A binder for this site on the MPN domain-containing protein from an unclassified Novosphingobium faces two chemical demands. It has to cover the valine, isoleucine and leucine side chains displayed by the target's helices, and it has to accommodate the acidic and basic groups around them, which are costly to bury without a partner.

Target sequence: MLAASDRQILEACGHLNEVGSMIVGARALVLASLQEAVTRTKVDPDDANFTNYLSLKLGGRPHEELHAIFVDHAGGFIAEELISIGGTGRVDAKVSVIIRRSIELAASGFYLVHNHPSKCPNPSPDDVRATRQISSVARALEIDLIDHFVIAGRRVVSMRGLDLL

Starting design, a helical minibinder of 86 residues: MSEEEREELRRFFEEEAENIFDFAVLVGARIIQLARRRGLDLDRERLEREIEEVLKRFKKYFPDDVLKEMREMMEEVVREYLRLNR

Here is the predicted structure of the unmutated complex.
């Protein structure tokens, strides 16, 4: 259901358009509420609202998307931006974009978040390697990669929590 | 960073000279940004010392030939910034 577009949800409900509309409306309300909680004052990765937000937003997406969540020196939310789609982008291009946006936004750090349409939340060896490269270059500029989350359906895995960073 | 990871970054910058220029400009801008946040005197000698500190951190990530090109560009960024802000 999380990956389904509004049209797909309504079509799956058939002649019960009222039910489909209620599901889409409820999903949008929940997502907005979670987004507000996540962006209110300080990003807290241990907050269930944060992981629920990521799962609801990205867990059902049909393509891999890499997002960055930029924060200030106090951990306050600045922006969430799409970095790449498809998962085949070059690491060096991602590094340059992330560094540029960090400087432009006056960010002190960032989170990375991406989804696995395959529903397997385990980071790949390539994911870990790319993340470590991004972290290493950013850290040399005093920009902190705080964590990288992998989203698969309702599951959210922290690379730092797995001791991979 | 592994040696393989380091070579991947080196190859990226070798493929296009513009990539190294663009990145070095970003690094130079960041050095100035950090110096301003810390209330440091923004003179040439101080900013060149900050360039050296960043380049030391980059030694394990980039080959020496890339670091040399980055230094030259970052020094140019600093000189131009100071000229425009006199």
């Amino acid at each position: 259901m999380l990956a389904a577009s509004d049209r797909q949800i309504l079509e799956a409900c058939g002649h019960l358009n009222e039910v489909g509309s209620m599901i889409v409306g409820a999903r949008a309300l929940v997502l907005a509420s979670l987004q507000e909680a996540v962006t209110r004052t300080k990003v807290d990765p241990d907050d269930a609202n944060f992981t629920n937000y990521l799962s609801l937003k990205l867990g059902g997406r049909p393509h891999e998307e890499l997002h960055a969540i930029f924060v200030d020196h106090a951990g306050g939310f600045i922006a969430e931006e799409l970095i790449s789609i498809g998962g085949t982008g070059r690491v060096d291009a991602k590094v340059s974009v992330i560094i540029r946006r960090s400087i432009e936004l006056a960010a002190s750090g960032f989170y990375l978040v991406h989804n696995h349409p395959s529903k397997c939340p385990n980071p790949s060896p390539d994911d870990v390697r790319a993340t470590r490269q991004i972290s290493s270059v950013a850290r040399a500029l005093e920009i902190d990669l705080i964590d990288h989350f992998v989203i698969a359906g309702r599951r959210v895995v922290s690379m730092r929590g797995l001791d991979l960073l | 960073m592994s040696e393989e990871e380091r070579e991947e970054l080196r190859r990226f910058f070798e493929e296009e000279a513009e990539n190294i220029f663009d990145f070095a400009v970003l690094v130079g801008a960041r050095i100035i940004q950090l110096a301003r946040r810390r209330g440091l005197d923004l003179d040439r000698e101080r900013l060149e010392r900050e360039i050296e500190e960043v380049l030391k951190r980059f030694k394990k990530y980039f080959p020496d030939d890339v670091l040399k090109e980055m230094r030259e560009m970052m020094e140019e960024v600093v000189r131009e910034y100071l000229r425009l802000n006199r």

All structures and effects on binding here are predictions rather than measurements, and they may be mistaken. Each variant carries mutations in the binder and is compared with the parent sequence, the best design up to that point.

## Leu34 to Phe

Leu34, on the binder's second helix, rests against target Glu142. Changing it to Phe is expected to hurt. The variant cannot be placed reliably on the target, perhaps because a rigid ring fits poorly in the space leucine occupies.

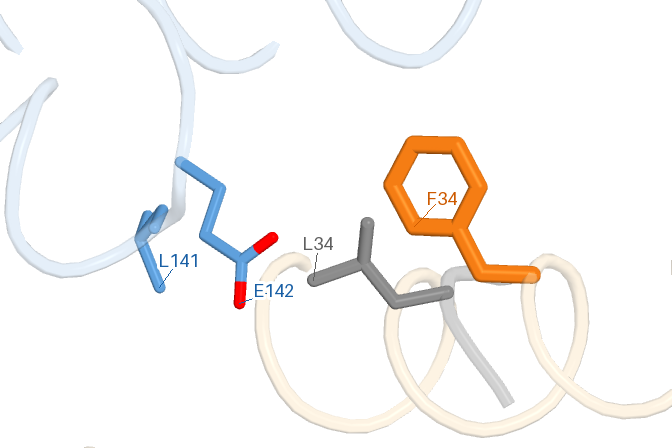
Leu34 to Phe near target Leu141 and Glu142, with the old side chain gray, the new one orange and target residues blue. Throughout, dashed lines are the polar contacts of just the one model drawn; the discussion ignores those that don't recur across predictions.

## Leu9 to Phe

On the first helix, Leu9 only grazes target Gln133 and Val137. With Phe here, the variant is superior by the score and becomes the parent sequence. The ring lies against target Ser136 and Val137, so its extra reach probably fills a gap.

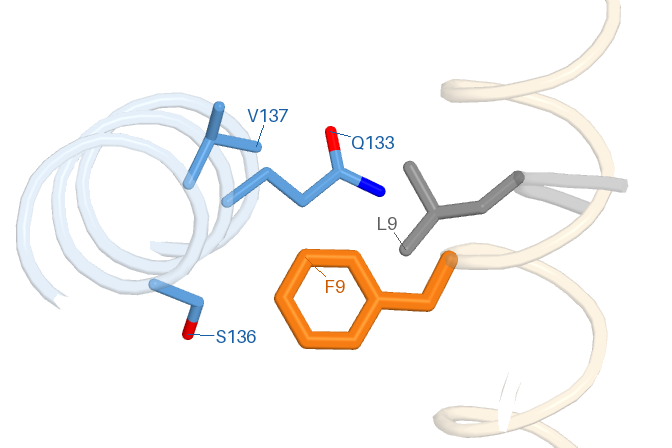
Leu9 to Phe beside target Gln133, Ser136 and Val137.

## Glu16 to Arg

This mutation reverses the charge of Glu16, a first-helix residue in faint contact with target Asp92. The result is inferior by the score, with no dependable binding mode. One might anticipate a salt bridge to the aspartate, but nearby target Arg90 could make a positive charge unwelcome.

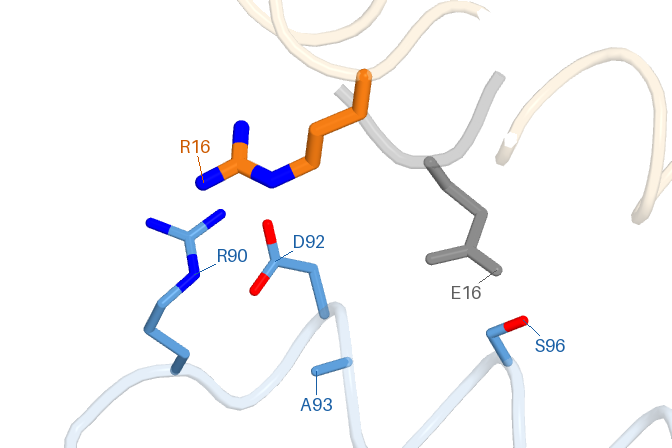
Glu16 to Arg among target Arg90, Asp92, Ala93 and Ser96.

## Arg57 to Tyr

From the third helix, Arg57 leans on target Ala140, hydrogen bonds to its backbone and forms a salt bridge with target Glu142. Substituting Tyr is expected to hurt, and the binder's placement becomes uncertain. Losing those polar interactions is a plausible cause.

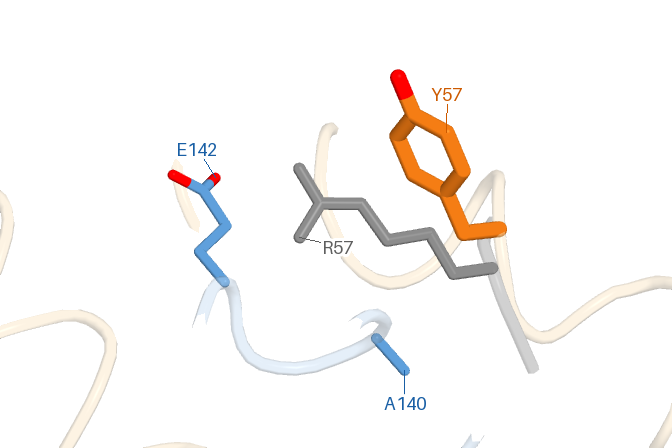
Arg57 to Tyr next to target Ala140 and Glu142.

## Glu16 to Trp

Glu16, still just brushing target Asp92, now becomes Trp. The score is essentially unchanged, and the parent sequence stays. The indole meets target Ser96 as the binder shifts, so a new contact need not bring a net gain.

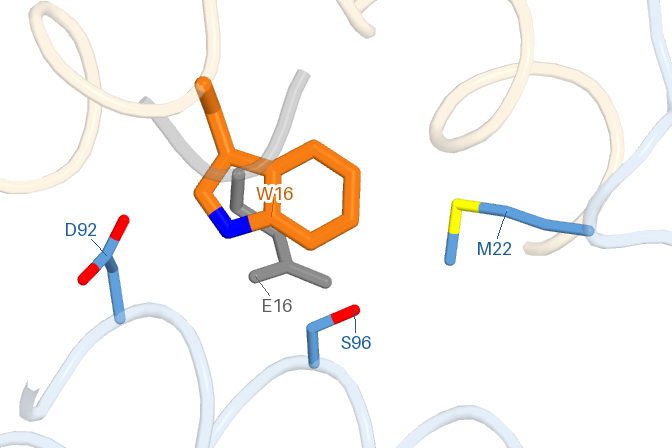
Glu16 to Trp with target Met22, Asp92 and Ser96.

## Phe9 to Ile, Glu16 to Gln, Arg38 to Glu

In the parent sequence, Phe9 covers target Ser136 and Val137, Glu16 skims target Asp92, and second-helix Arg38 pairs with target Glu142. The triple variant is inferior by the score and has no well-defined complex. Repulsion between binder Glu38 and target Glu142 may contribute, as may losing the ring, but the effects cannot be separated.

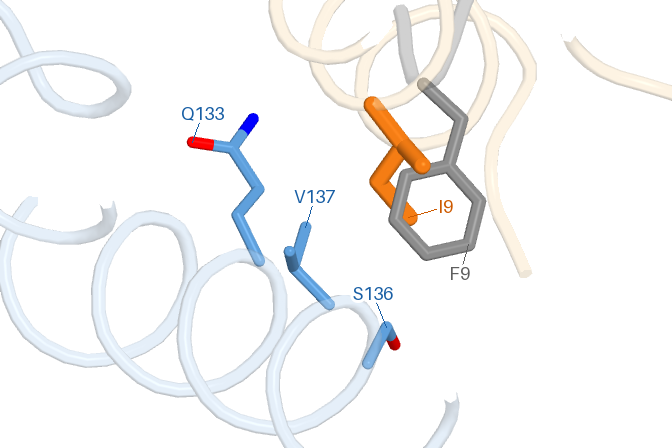
Phe9 to Ile beside target Gln133, Ser136 and Val137.

## Arg30 to Val, Gln33 to Asn

Both positions lie on the second helix. Arg30 runs along target Ile103 and Ile143 and hydrogen bonds to the backbone of target Leu141 and Glu142, while Gln33 contacts target Ile103 and bonds to its backbone. Shortening both is expected to hurt badly. No convincing arrangement emerges, possibly because the new side chains cannot span the distance to the target's main chain.

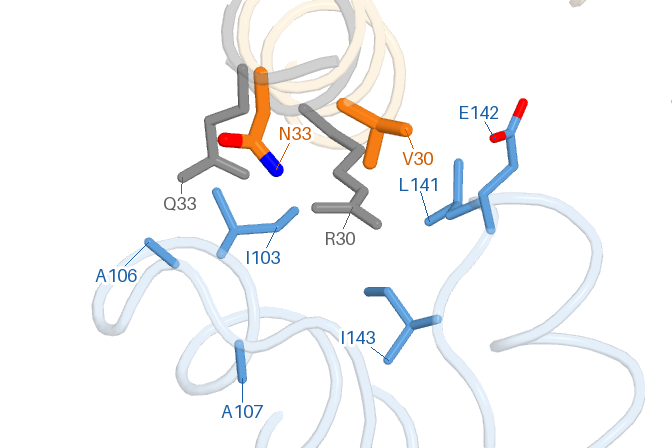
Arg30 to Val and Gln33 to Asn around target Ile103, Leu141, Glu142 and Ile143.

## Arg30 to Asp

Here Arg30 alone is replaced, starting from the same contacts with the target's isoleucines and backbone. By the score this variant is far inferior, and its position on the target is unresolved. Aspartate is short, cannot donate those hydrogen bonds and brings negative charge toward target Glu142, all of which could matter.

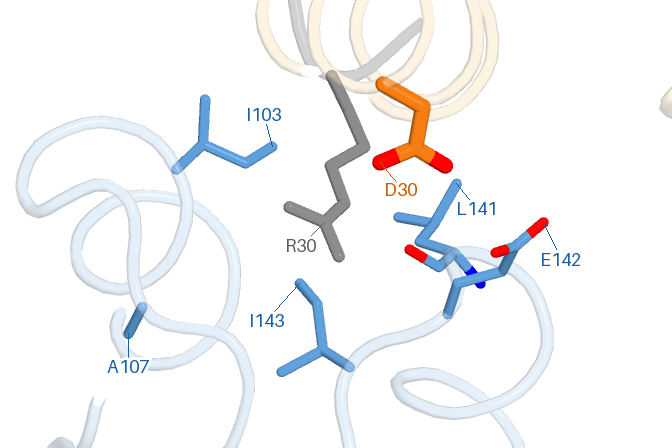
Arg30 to Asp facing target Ile103, Leu141, Glu142 and Ile143.

## Arg38 to Tyr, Phe58 to Glu

Arg38 supplies a salt bridge to target Glu142, and Phe58, on the third helix, sits over target Ala140 and Leu141. Together these mutations are expected to hurt severely, leaving no reliable model of the complex. Removing an ion pair and putting a carboxylate against nonpolar surface are both likely liabilities.

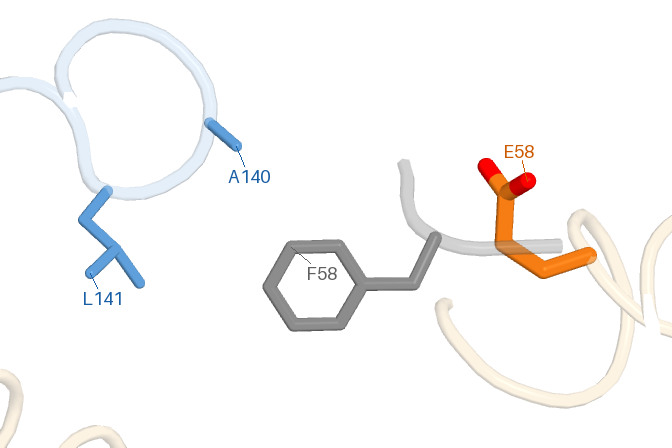
Phe58 to Glu over target Ala140 and Leu141.

## Glu5 to Asp, Phe58 to Trp

First-helix Glu5 has no lasting target contact in the parent sequence, whereas Phe58 covers target Ala140 and Leu141. This pair is expected to help and is carried forward.

Trp58 nestles against target Val137 and Leu141 and hydrogen bonds to the Val137 backbone. The binder shifts, bringing its Phe23 onto target Ser96 and its Leu34 and Val54 onto target Leu141. In exchange, binder Arg30 leaves target Ile143, and binder Gln33 and Arg57 lose their bonds to the target backbone. The indole, a larger ring with an NH donor, is a plausible explanation, although it is never tested apart from Asp5, which makes no stable contact.

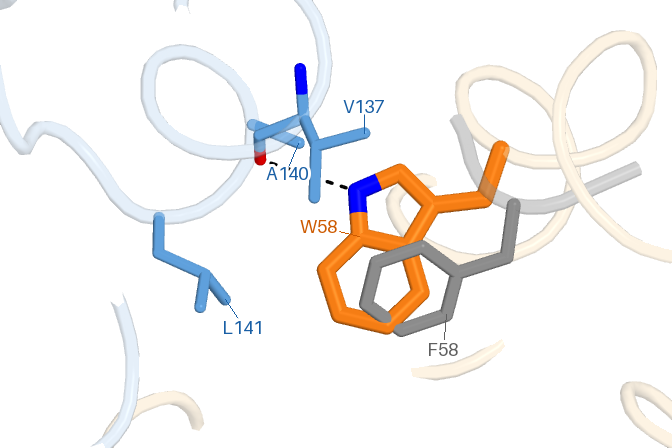
Phe58 to Trp against target Val137, Ala140 and Leu141.

## Phe12 to Tyr, Asp22 to Ser

Phe12, on the first helix, now touches target Ala93 and Ser96, while second-helix Asp22 has no consistent partner. The double variant is superior by the score and takes over as the parent sequence. Ser22 and the backbone of binder Asn19 both hydrogen bond to target Arg100, whereas Tyr12 holds no steady contact. The new bonds may outweigh the lost packing, but neither mutation is isolated.

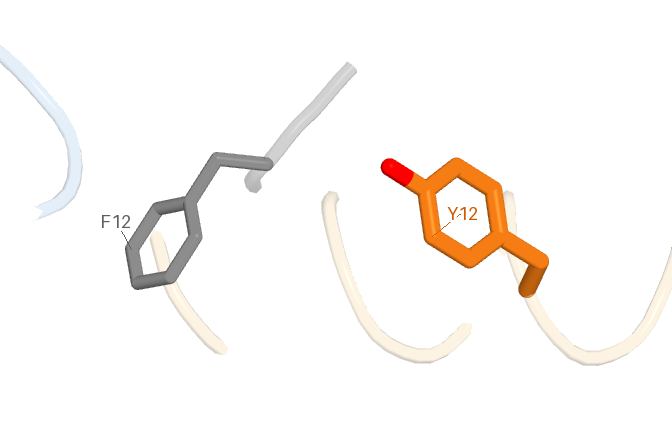
Phe12 to Tyr, with no target residue near enough to be drawn.

## Ile31 to Tyr

Ile31, on the second helix, scarcely reaches target Leu141. Tyr in its place is expected to hurt greatly, and no trustworthy binding mode remains. So faint a contact does not explain this, though the larger ring might crowd the interface or the binder's own helices.

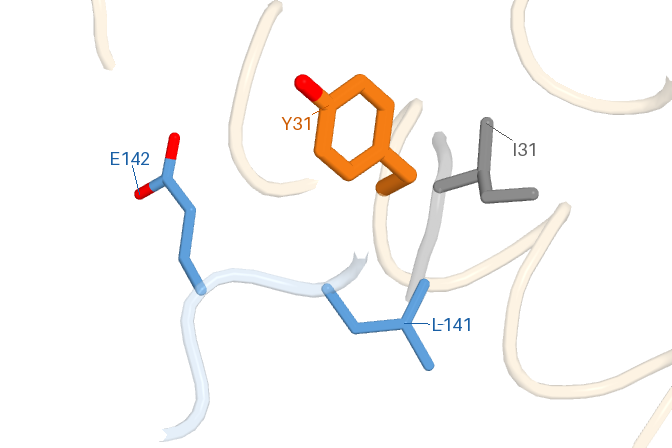
Ile31 to Tyr near target Leu141 and Glu142.

## Arg6 to Leu, Glu18 to Gly, Ser22 to Glu

Neither Arg6, in the first helix, nor Glu18, in the following loop, engages the target consistently, while Ser22 bonds to target Arg100. The combination is expected to help, and all three mutations are kept. Leu6 finds no regular partner, and Gly18 and Glu22 only brush Arg100. However, binder Phe9 now meets target Arg90 and Asp92, and binder Tyr12 also reaches Arg90. A more flexible loop might let the first helix settle differently, but the contacts do not establish the cause.

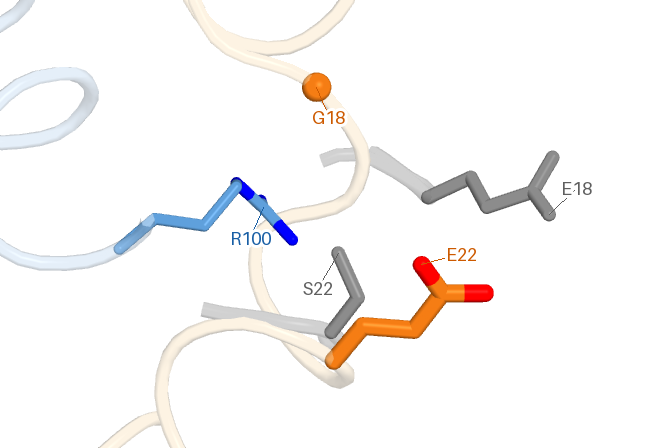
Ser22 to Glu and Glu18 to Gly near target Arg100.

## Met1 to Pro, Glu16 to Asn, Leu82 to Val

Glu16 by now rests on target Ala93, while N-terminal Met1 and fourth-helix Leu82 have no persistent contacts. This variant comes out inferior by the score. It binds in a different orientation in the model, with Pro1 against target Arg139 and Ala140 and Asn16 hydrogen bonded to target Asp92. These contacts presumably fail to compensate for leaving the earlier arrangement.

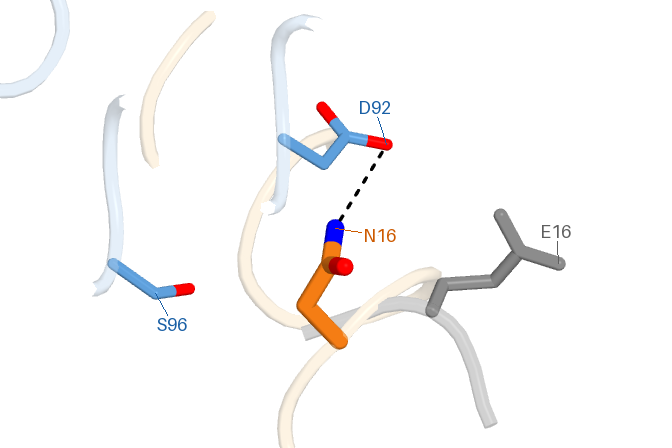
Glu16 to Asn beside target Asp92 and Ser96.

## Val27 to Ile, Arg57 to Phe, Tyr61 to Gln

Second-helix Val27 contacts target Leu141, Arg57 lies on target Ala140, and third-helix Tyr61 spreads across target Gln133, Ser136 and Val137. Changing all three is expected to hurt substantially, and the complex becomes ill-defined. Loss of the tyrosine's broad surface or crowding near target Ala140 and Leu141 could be responsible.

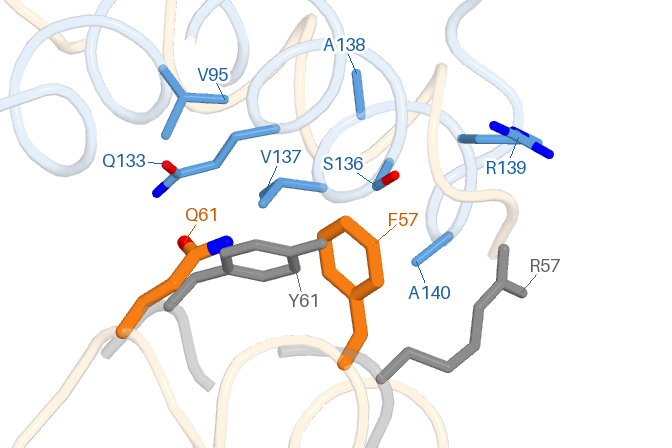
Tyr61 to Gln and Arg57 to Phe along target Gln133, Ser136, Val137 and Ala140.

## What this target asks of a binder

The best design is far superior to the start by the score, and its interface is predicted with confidence. Its net mutations are Glu5 to Asp, Arg6 to Leu, Leu9 to Phe, Phe12 to Tyr, Glu18 to Gly, Asp22 to Glu and Phe58 to Trp.

Final sequence: MSEEDLEEFRRYFEEEAGNIFEFAVLVGARIIQLARRRGLDLDRERLEREIEEVLKRWKKYFPDDVLKEMREMMEEVVREYLRLNR

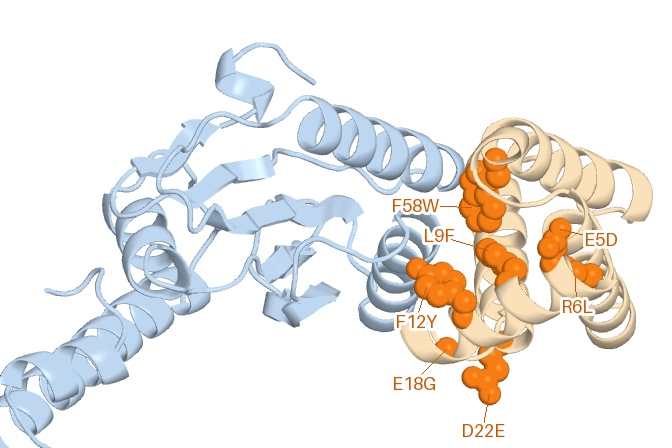
The final complex, with the target pale blue, the binder pale orange and side chains that differ from the start as orange spheres.

The predictions favor nonpolar cover for target Ile99, Ile103, Val137 and Leu141, supplied by binder Phe23, Leu26, Val27, Leu34, Val54, Trp58, Tyr61 and Phe62. On the binder's first helix they prefer Phe to Leu at position 9, which ends up with Tyr12 against target Arg90.

They also favor side chains that combine packing with hydrogen bonds to the target backbone, as binder Arg30 and Trp58 do. Around these, the binder's backbone at Ala17 and Asn19 engages target Arg100, its Arg38 pairs with target Glu142, and its Arg57 covers target Ala140.

The binder changes to avoid, by these predictions, are a short or acidic residue at 30, aromatic bulk at 31, 34 or 57, and Arg at 16. Acids at 38 and 58 and loss of the ring at 61 also look unfavorable, though that evidence comes only from combined mutations.